Minibinder edits against a bacterial acetyltransferase

Target acetyltransferase: MIKEVITVEYVRGDAKLSDAFARAGEILHQFNSAKYRDEDKKKLLLTELLGTVGENAHVEHNFHCDLGKNIHLGSNFYAGFNCTILDIAPVHIGDNCLIGPDVGIYTAGHNINPFDRHKTGHAKSICIGNNVWIGGHSTILAGITIGDGSIIAAGSVVTKDVPSNVVFAGNPAKEIKKI

Starting binder: MSIYDMTEEELLEKFRELGFDPEAETPETRVVLSLHREAFEMRRRMLENGVGHPEKMFKWMIKVLEEIIK

Here is the predicted structure of the unmutated complex.
């Protein structure tokens, strides 16, 4: 599991970044428009979109991300409906992870002023270990590491690192149980 | 009986036999109540669409919930 947080600074309007958004947007449109059970097409599109993806990954419609190429998924990944991964900085998720519906995983740490042409932003990488279950409607904030075997209760906002083999719950999420 | 045949009521009764009190006002109770619904919905989706490893994943999800109850 990656322990060091990677910070990416970016400039609004950067052409390389804009091109990367357009690439992801086109692939995402195709993915989210695929027939519900056309799993071969969905798998092909995920492999094209993401940086890496292990075997037996499944992501429900609709999926959203900034870039795609900064997302690295292990094997046996499952994400429910409307998962959003904002991957301006890298997002790594290990093997056997389960993501409930409407989960947000956000590497962006600052609001970017939409009217400031020179506004910069900072994104911080997120690392999620193996055998993690993130309950629906949870939010994982920038720079967070979640250790192996941990559970994020539904409706939680994770604002600090989560150790291995614990249950975090609430907003802000706190350890409520060791498992 | 297959775990795929278990109803939500049957699961909650199994949890009650382990000491789970669905009326308790504790964080653990809230976590179990919310996540067991997710486990059933994920299982149903996996079975319906022929994806993932629904039996293995559901067994793992239930085992995790039992550990939270313990």
């Amino acid at each position: 599991m990656i322990k060091e947080v990677i910070t990416v600074e970016y400039v609004r309007g950067d052409a390389k970044l804009s091109d990367a958004f357009a690439r992801a947007g086109e692939i995402l449109h195709q993915f989210n428009s695929a027939k519900y059970r056309d799993e071969d097409k969905k798998k092909l599109l995920l492999t094209e979109l993401l940086g890496t993806v292990g075997e037996n990954a499944h992501v429900e419609h609709n999926f959203h991300c900034d870039l795609g190429k900064n997302i690295h998924l292990g094997s046996n990944f499952y994400a429910g409906f409307n998962c959003t991964i904002l991957d301006i900085a890298p997002v790594h998720i290990g093997d056997n992870c389960l993501i409930g519906p409407d989960v947000g995983i956000y590497t962006a740490g600052h609001n970017i002023n939409p009217f400031d042409r020179h506004k910069t932003g900072h994104a911080k990488s997120i690392c999620i270990g193996n055998n993690v279950w993130i309950g629906g409607h949870s939010t994982i904030l920038a720079g967070i590491t979640i250790g192996d075997g941990s559970i994020i209760a539904a409706g939680s906002v994770v604002t600090k690192d989560v150790p291995s083999n614990v249950v975090f719950a609430g907003n802000p999420a706190k350890e409520i149980k060791k498992i | 009986m297959s775990i795929y045949d278990m109803t939500e009521e049957e699961l909650l009764e199994k949890f009650r036999e382990l000491g789970f009190d669905p009326e308790a006002e504790t964080p653990e109770t809230r976590v179990v109540l919310s996540l067991h619904r997710e486990a059933f919905e994920m299982r149903r989706r996996m079975l319906e669409n022929g994806v993932g490893h629904p039996e293995k994943m559901f067994k793992w999800m239930i085992k995790v919930l039992e550990e939270i109850i313990k």

All structures and binding outcomes here are predictions from modelled target–binder complexes, not measurements.

The first mutant, P27E with E48A, is predicted to improve binding over the starting design. Binder P27 rests against target I176, whereas E27 only grazes A169, G170 and I176. Binder position 48 trades its salt bridge with target R37 for a backbone hydrogen bond. Elsewhere, binder N49 loses its hydrogen bond to R37, and the backbone of binder I68 gains one to target K177. These mixed changes do not clearly explain the gain. Both edits enter the baseline, the best design so far.

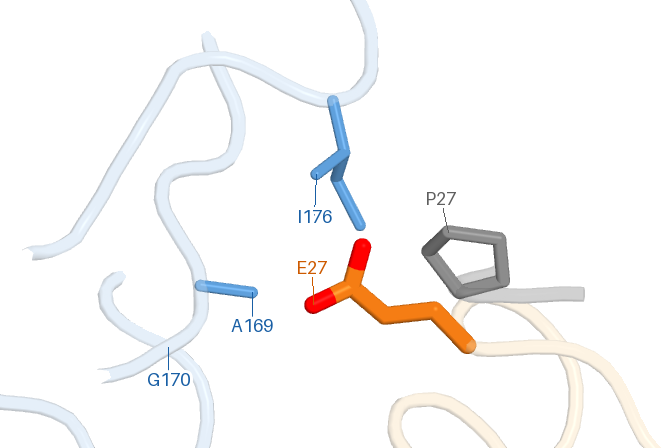
P27E near target A169, G170 and I176, with the old side chain gray, the new one orange and target residues blue. The close-ups each come from a single predicted structure, whose polar contacts are dashed; the text counts only contacts that most of the models share.

Combining W60Q and M61L in helix 3 is predicted to be severely damaging. Binder W60 lies against target L98, N131 and W133, while Q60 finds no lasting contact. Binder L61 still meets L98 and W133 as the methionine does, but binder E38 loses its hydrogen bond to W133. Removing the broad aromatic ring from this largely hydrophobic patch is the likelier cause, though the edits are not separated.

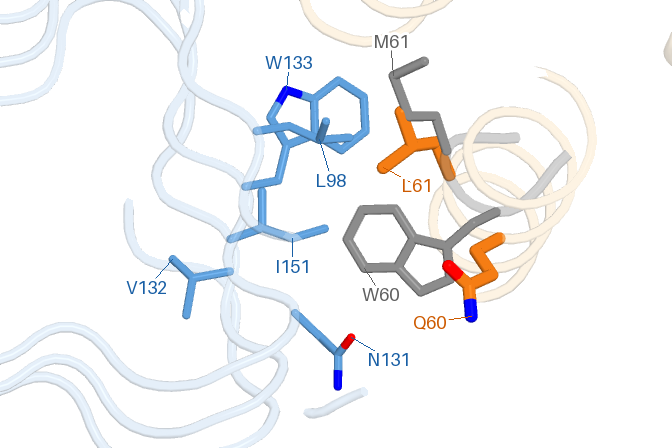
W60Q and M61L beside target L98, N131, W133 and I151.

With E27P, E38D and V51I, the modelled interface deteriorates sharply. Binder E38, in helix 2, hydrogen-bonds to target W133 and the backbone of G136 while lying against G135. D38, one methylene shorter, only brushes these residues, suggesting that the carboxylate needs glutamate's reach. The binder's restored P27 makes no stable contact. New packing of binder I51 against target Y78 and binder L35 against target I151 does not compensate.

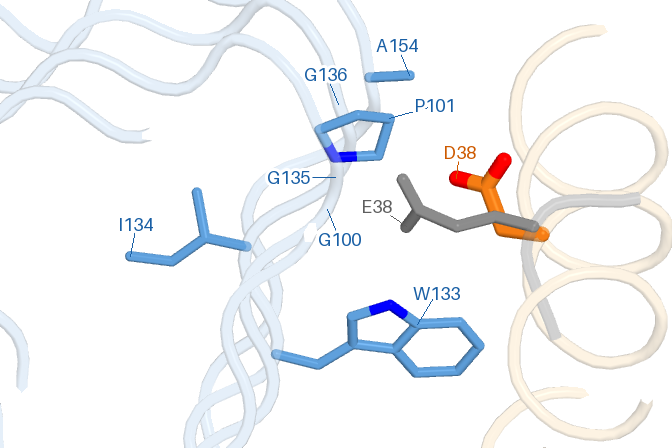
E38D beside target W133, G135 and G136.

The mutant carrying E27W and M46R comes out far behind in the prediction. Despite its size, binder W27 only skims target I176. Binder R46 keeps the methionine's contact with target Y78 and adds a hydrogen bond to H58, but binder M42, a helical turn away, loses target L98. A charged side chain may unsettle this hydrophobic cluster, although a poorly engaged tryptophan could also contribute.

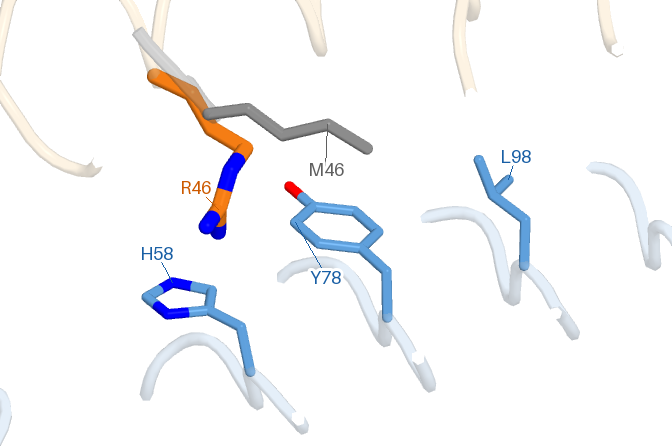
M46R with target H58, Y78 and L98.

R45Q together with V64M is predicted to be advantageous. The partners stay the same: binder position 45 in helix 2 touches target F81, and binder position 64 in helix 3 touches target I151. Glutamine removes a charge and the longer, flexible methionine may fit its hydrophobic neighbour more closely, but the contacts do not show which matters. Both edits join the baseline.

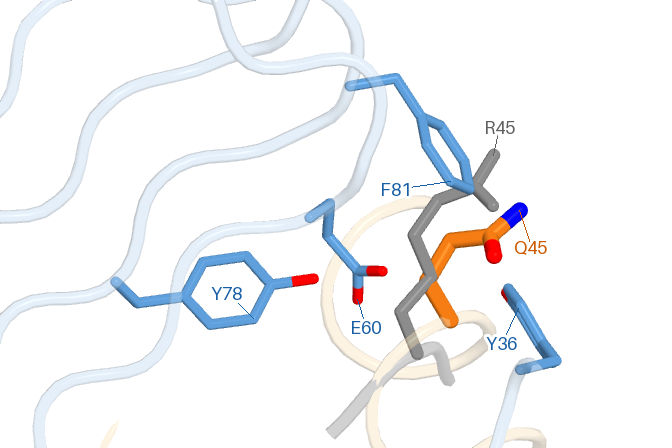
R45Q among target Y36, E60, Y78 and F81.

E25H, E38D and N49S are together predicted to impair binding. Binder loop position 25 has no persistent target contact in either form. Binder D38 keeps the hydrogen bond to the backbone of target G136 but loses the bond to W133 and the packing against G135. Binder S49 stays against target Y36 without the asparagine's hydrogen bonds to Y36 and E60. Both shortened side chains give up polar contacts, which may outweigh the extra packing by binder L35 and A39.

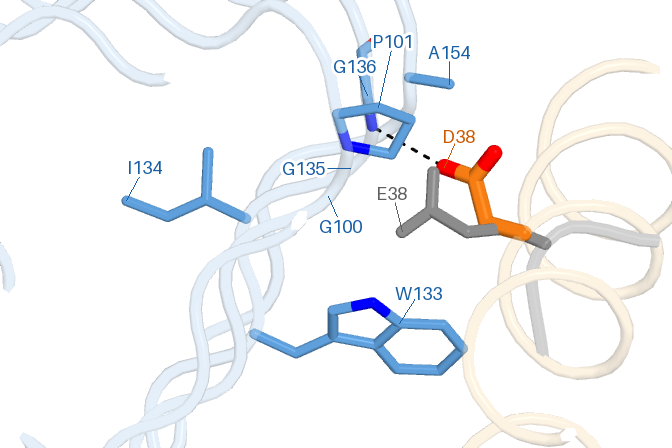
E38D with target W133, G135, G136 and A154.

Introducing E27Y and I68Y is predicted to impair binding greatly. Locally, both tyrosines gain contacts. Binder Y27 meets target A169 and hydrogen-bonds to the G170 backbone, while binder Y68 retains the isoleucine's contacts with target V167 and K177 and adds packing against K177. Farther away, binder M42, N49 and E67 lose their links to target L98, E60 and I179, respectively. The bulky rings may be accommodated by shifting the binder, at a cost to the rest of the interface.

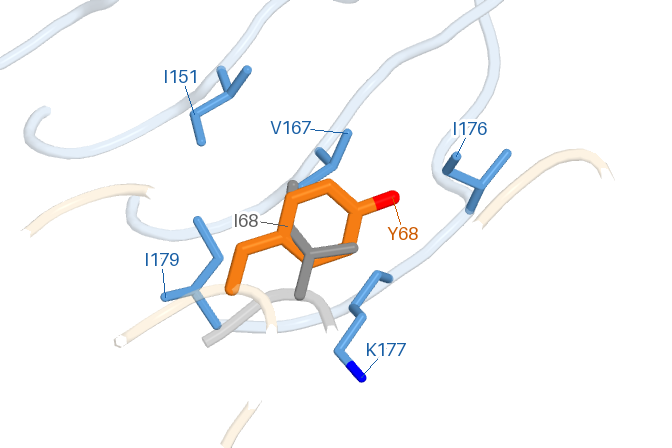
I68Y near target V167, K177 and I179.

The prediction puts M46W with I68Q far behind the baseline. In the baseline, binder M46 lies against target Y78 and binder I68 against target V167. The mutant cannot be placed reliably on the target, so its contacts are unknown. Crowding at position 46 and lost hydrophobicity at position 68 are both plausible causes.

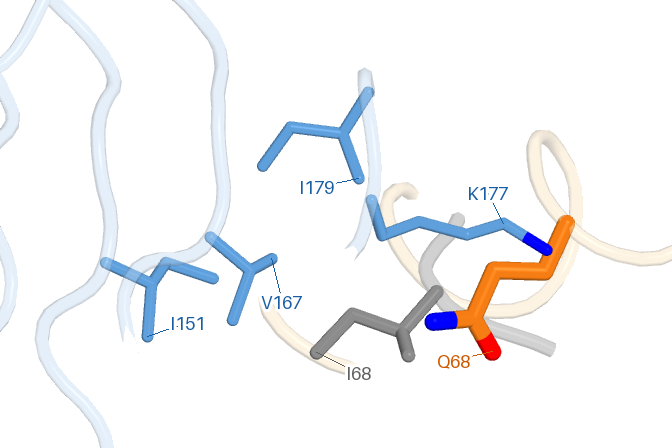
I68Q overlaid on the baseline pose, near target I151, V167, K177 and I179.

The modelled interface deteriorates with E38V, N49S and M64S. Valine's side chain cannot form the hydrogen bonds of binder E38, and it sits only loosely by target W133, G136 and their neighbours. Binder S49 keeps a hydrogen bond to target E60 but not to Y36. Binder S64 touches target W133 in place of I151. The missing polar anchor at 38 and the smaller hydrophobic surface at 64 could each contribute.

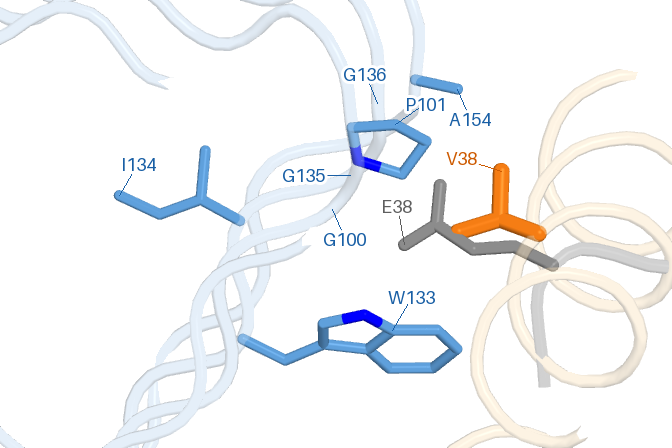
E38V among target G100, P101, W133, G136 and A154.

M46Y with N49S is predicted to be tolerated, leaving binding about unchanged. Binder Y46 lies against target Y78 just as methionine does. Binder S49 still touches target Y36 but lacks the asparagine's hydrogen bonds, while the backbone of binder Q45 gains one to Y36. Binder M42 loses target L98 here too, so that loss alone seems insufficient to explain the earlier large setbacks. The baseline stays as it is.

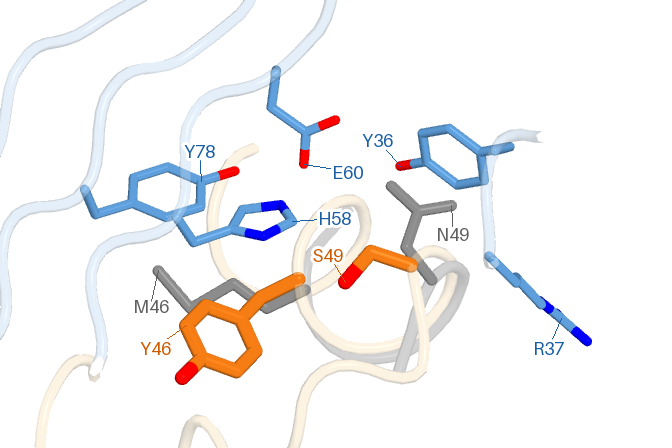
N49S and M46Y with target Y36, H58, E60 and Y78.

V31A and M57F come out roughly level with the baseline in the prediction. Trimming binder V31 to alanine loosens its contact with target A153 and I176, while binder L35 picks up A153. Binder F57 keeps the methionine's contact with target L98 and extends to N76 and N96. The effects may cancel, or each may be small. Neither edit is carried forward.

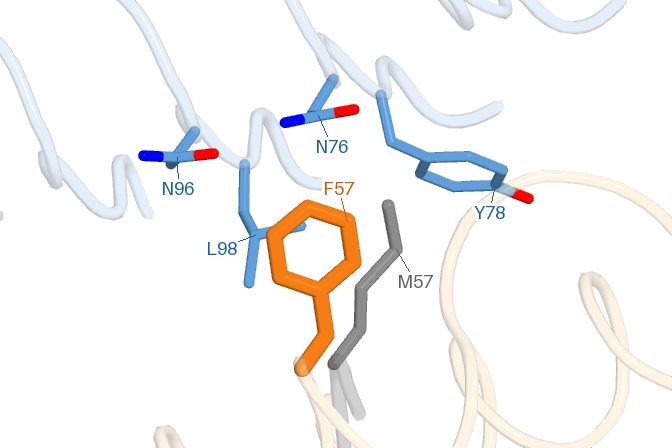
M57F beside target N76, Y78, N96 and L98.

Pairing V31M with M61W is predicted to be highly damaging. Binder M31 keeps target A153 but exchanges I176 for V167, and binder W61 adds target Y78 to the existing contacts with L98 and W133. Although binder H53 and I68 also gain packing, helix 2 suffers: M42 leaves target L98, and binder A48 and N49 lose their hydrogen bonds to target R37 and E60. The added bulk may disturb how that helix sits.

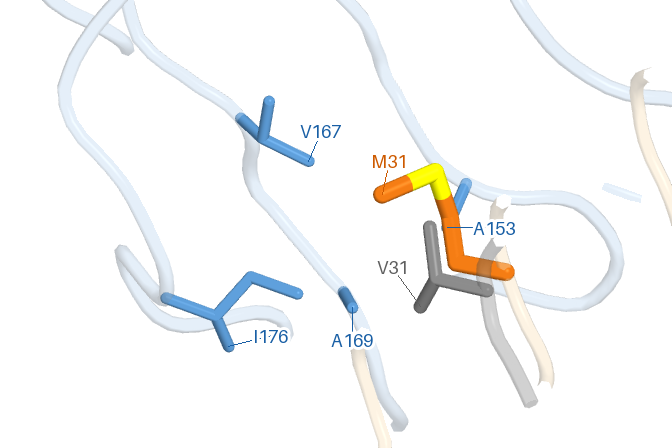
V31M among target A153, V167, A169 and I176.

Predicted binding falls steeply with L35V, E38R and I68V. No dependable binding position emerges, so only the old contacts offer clues. The valines shorten binder side chains that lie against target W133 and V167, and arginine puts a longer, oppositely charged group where binder E38 bonds to target W133 and G136. The charge reversal is a reasonable suspect, but it is not tested alone.

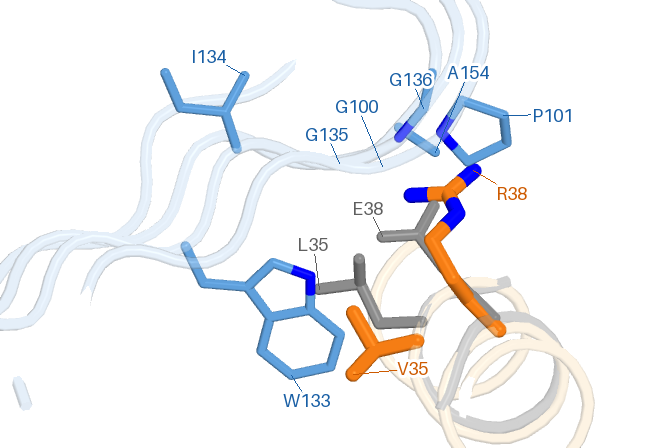
E38R and L35V overlaid on the baseline pose, near target W133, G135 and G136.

S34W with M42W, both in helix 2, is predicted to impair binding severely. In the baseline, binder S34 lightly touches target A154, and binder M42 sits against target Y78 and L98. The mutant's placement is too uncertain to assign new contacts. One or both sites may lack room for an indole ring.

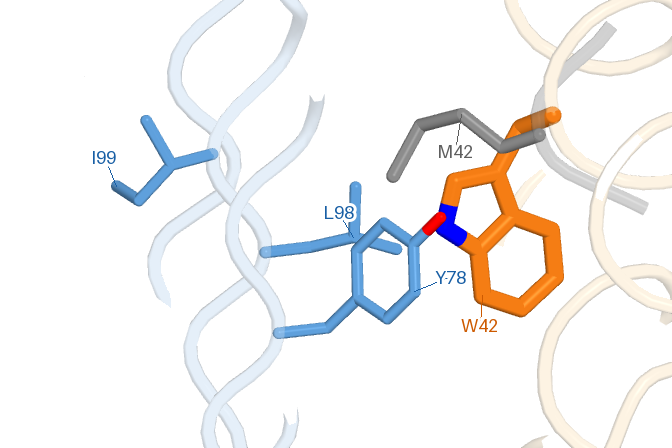
M42W with target Y78, L98 and I99.

With N49S, H53Q and P54A, the modelled interface improves. Binder S49 stays against target Y36 and hydrogen-bonds to H58 and E60, where asparagine bonds to Y36 and E60. Binder Q53, like the histidine, only grazes target N56 and N76, and binder position 54 has no consistent contact before or after. Binder M42 exchanges target L98 for G100, and binder V51 exchanges target E39 for Y78. Since N49S also appears in neutral and unfavourable mutants, it cannot take the credit alone. The edits around the start of helix 3 may let the neighbouring loop and the serine settle differently. All three are kept.

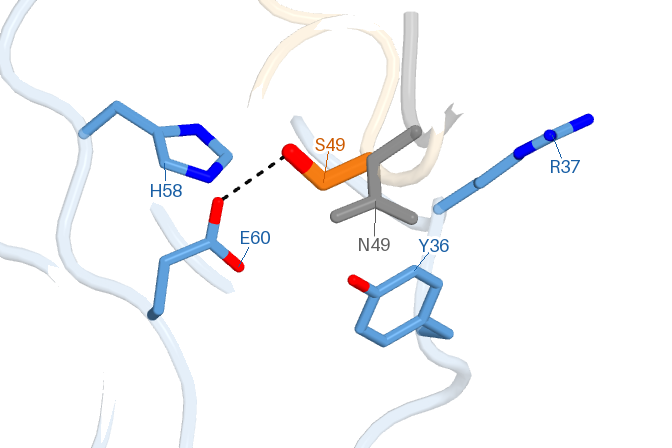
N49S among target Y36, R37, H58 and E60.

This mutant is the best design overall, carrying P27E, R45Q, E48A, N49S, H53Q, P54A and V64M. It comes out far ahead of the starting binder in the prediction, with a confidently modelled interface.

Final binder: MSIYDMTEEELLEKFRELGFDPEAETEETRVVLSLHREAFEMRRQMLASGVGQAEKMFKWMIKMLEEIIK

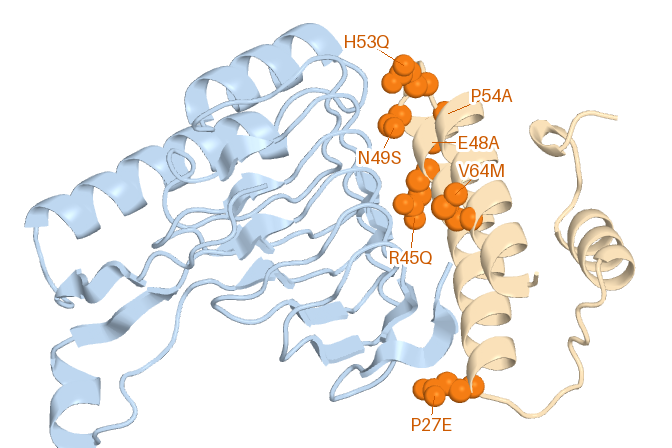
The whole final complex, with the target pale blue, the binder pale orange and side chains that differ from the start as orange spheres.

Against this target, the predictions favor a hydrophobic binder face around target W133, formed by binder L35, W60, M61, M64 and L65, with a large aromatic retained at 60. Beside it they favor glutamate at binder position 38, long enough to hydrogen-bond to both target W133 and the G136 backbone. Every mutant replacing E38 or W60 falls behind, though always with other edits present.

On one flank, binder M42, M46 and M57 cover target Y78 and its surroundings, with tyrosine at 46 and phenylalanine at 57 tolerated in the combinations tried. A small polar residue at binder position 49 suits target Y36, H58 and E60, and the nearby binder positions 45 and 48 need no charge. On the other flank, medium-sized aliphatic binder residues V31 and I68 suit target A153, I176, I151 and V167, while the binder backbone bonds to target K177.

The predictions disfavor shortening or reversing the charge of binder E38, and they disfavor the combinations that put tryptophan at binder position 27, 34, 42, 46 or 61, or tyrosine at 27 and 68. They favor side chains that preserve the fit of both helices over larger ones that merely add local contacts.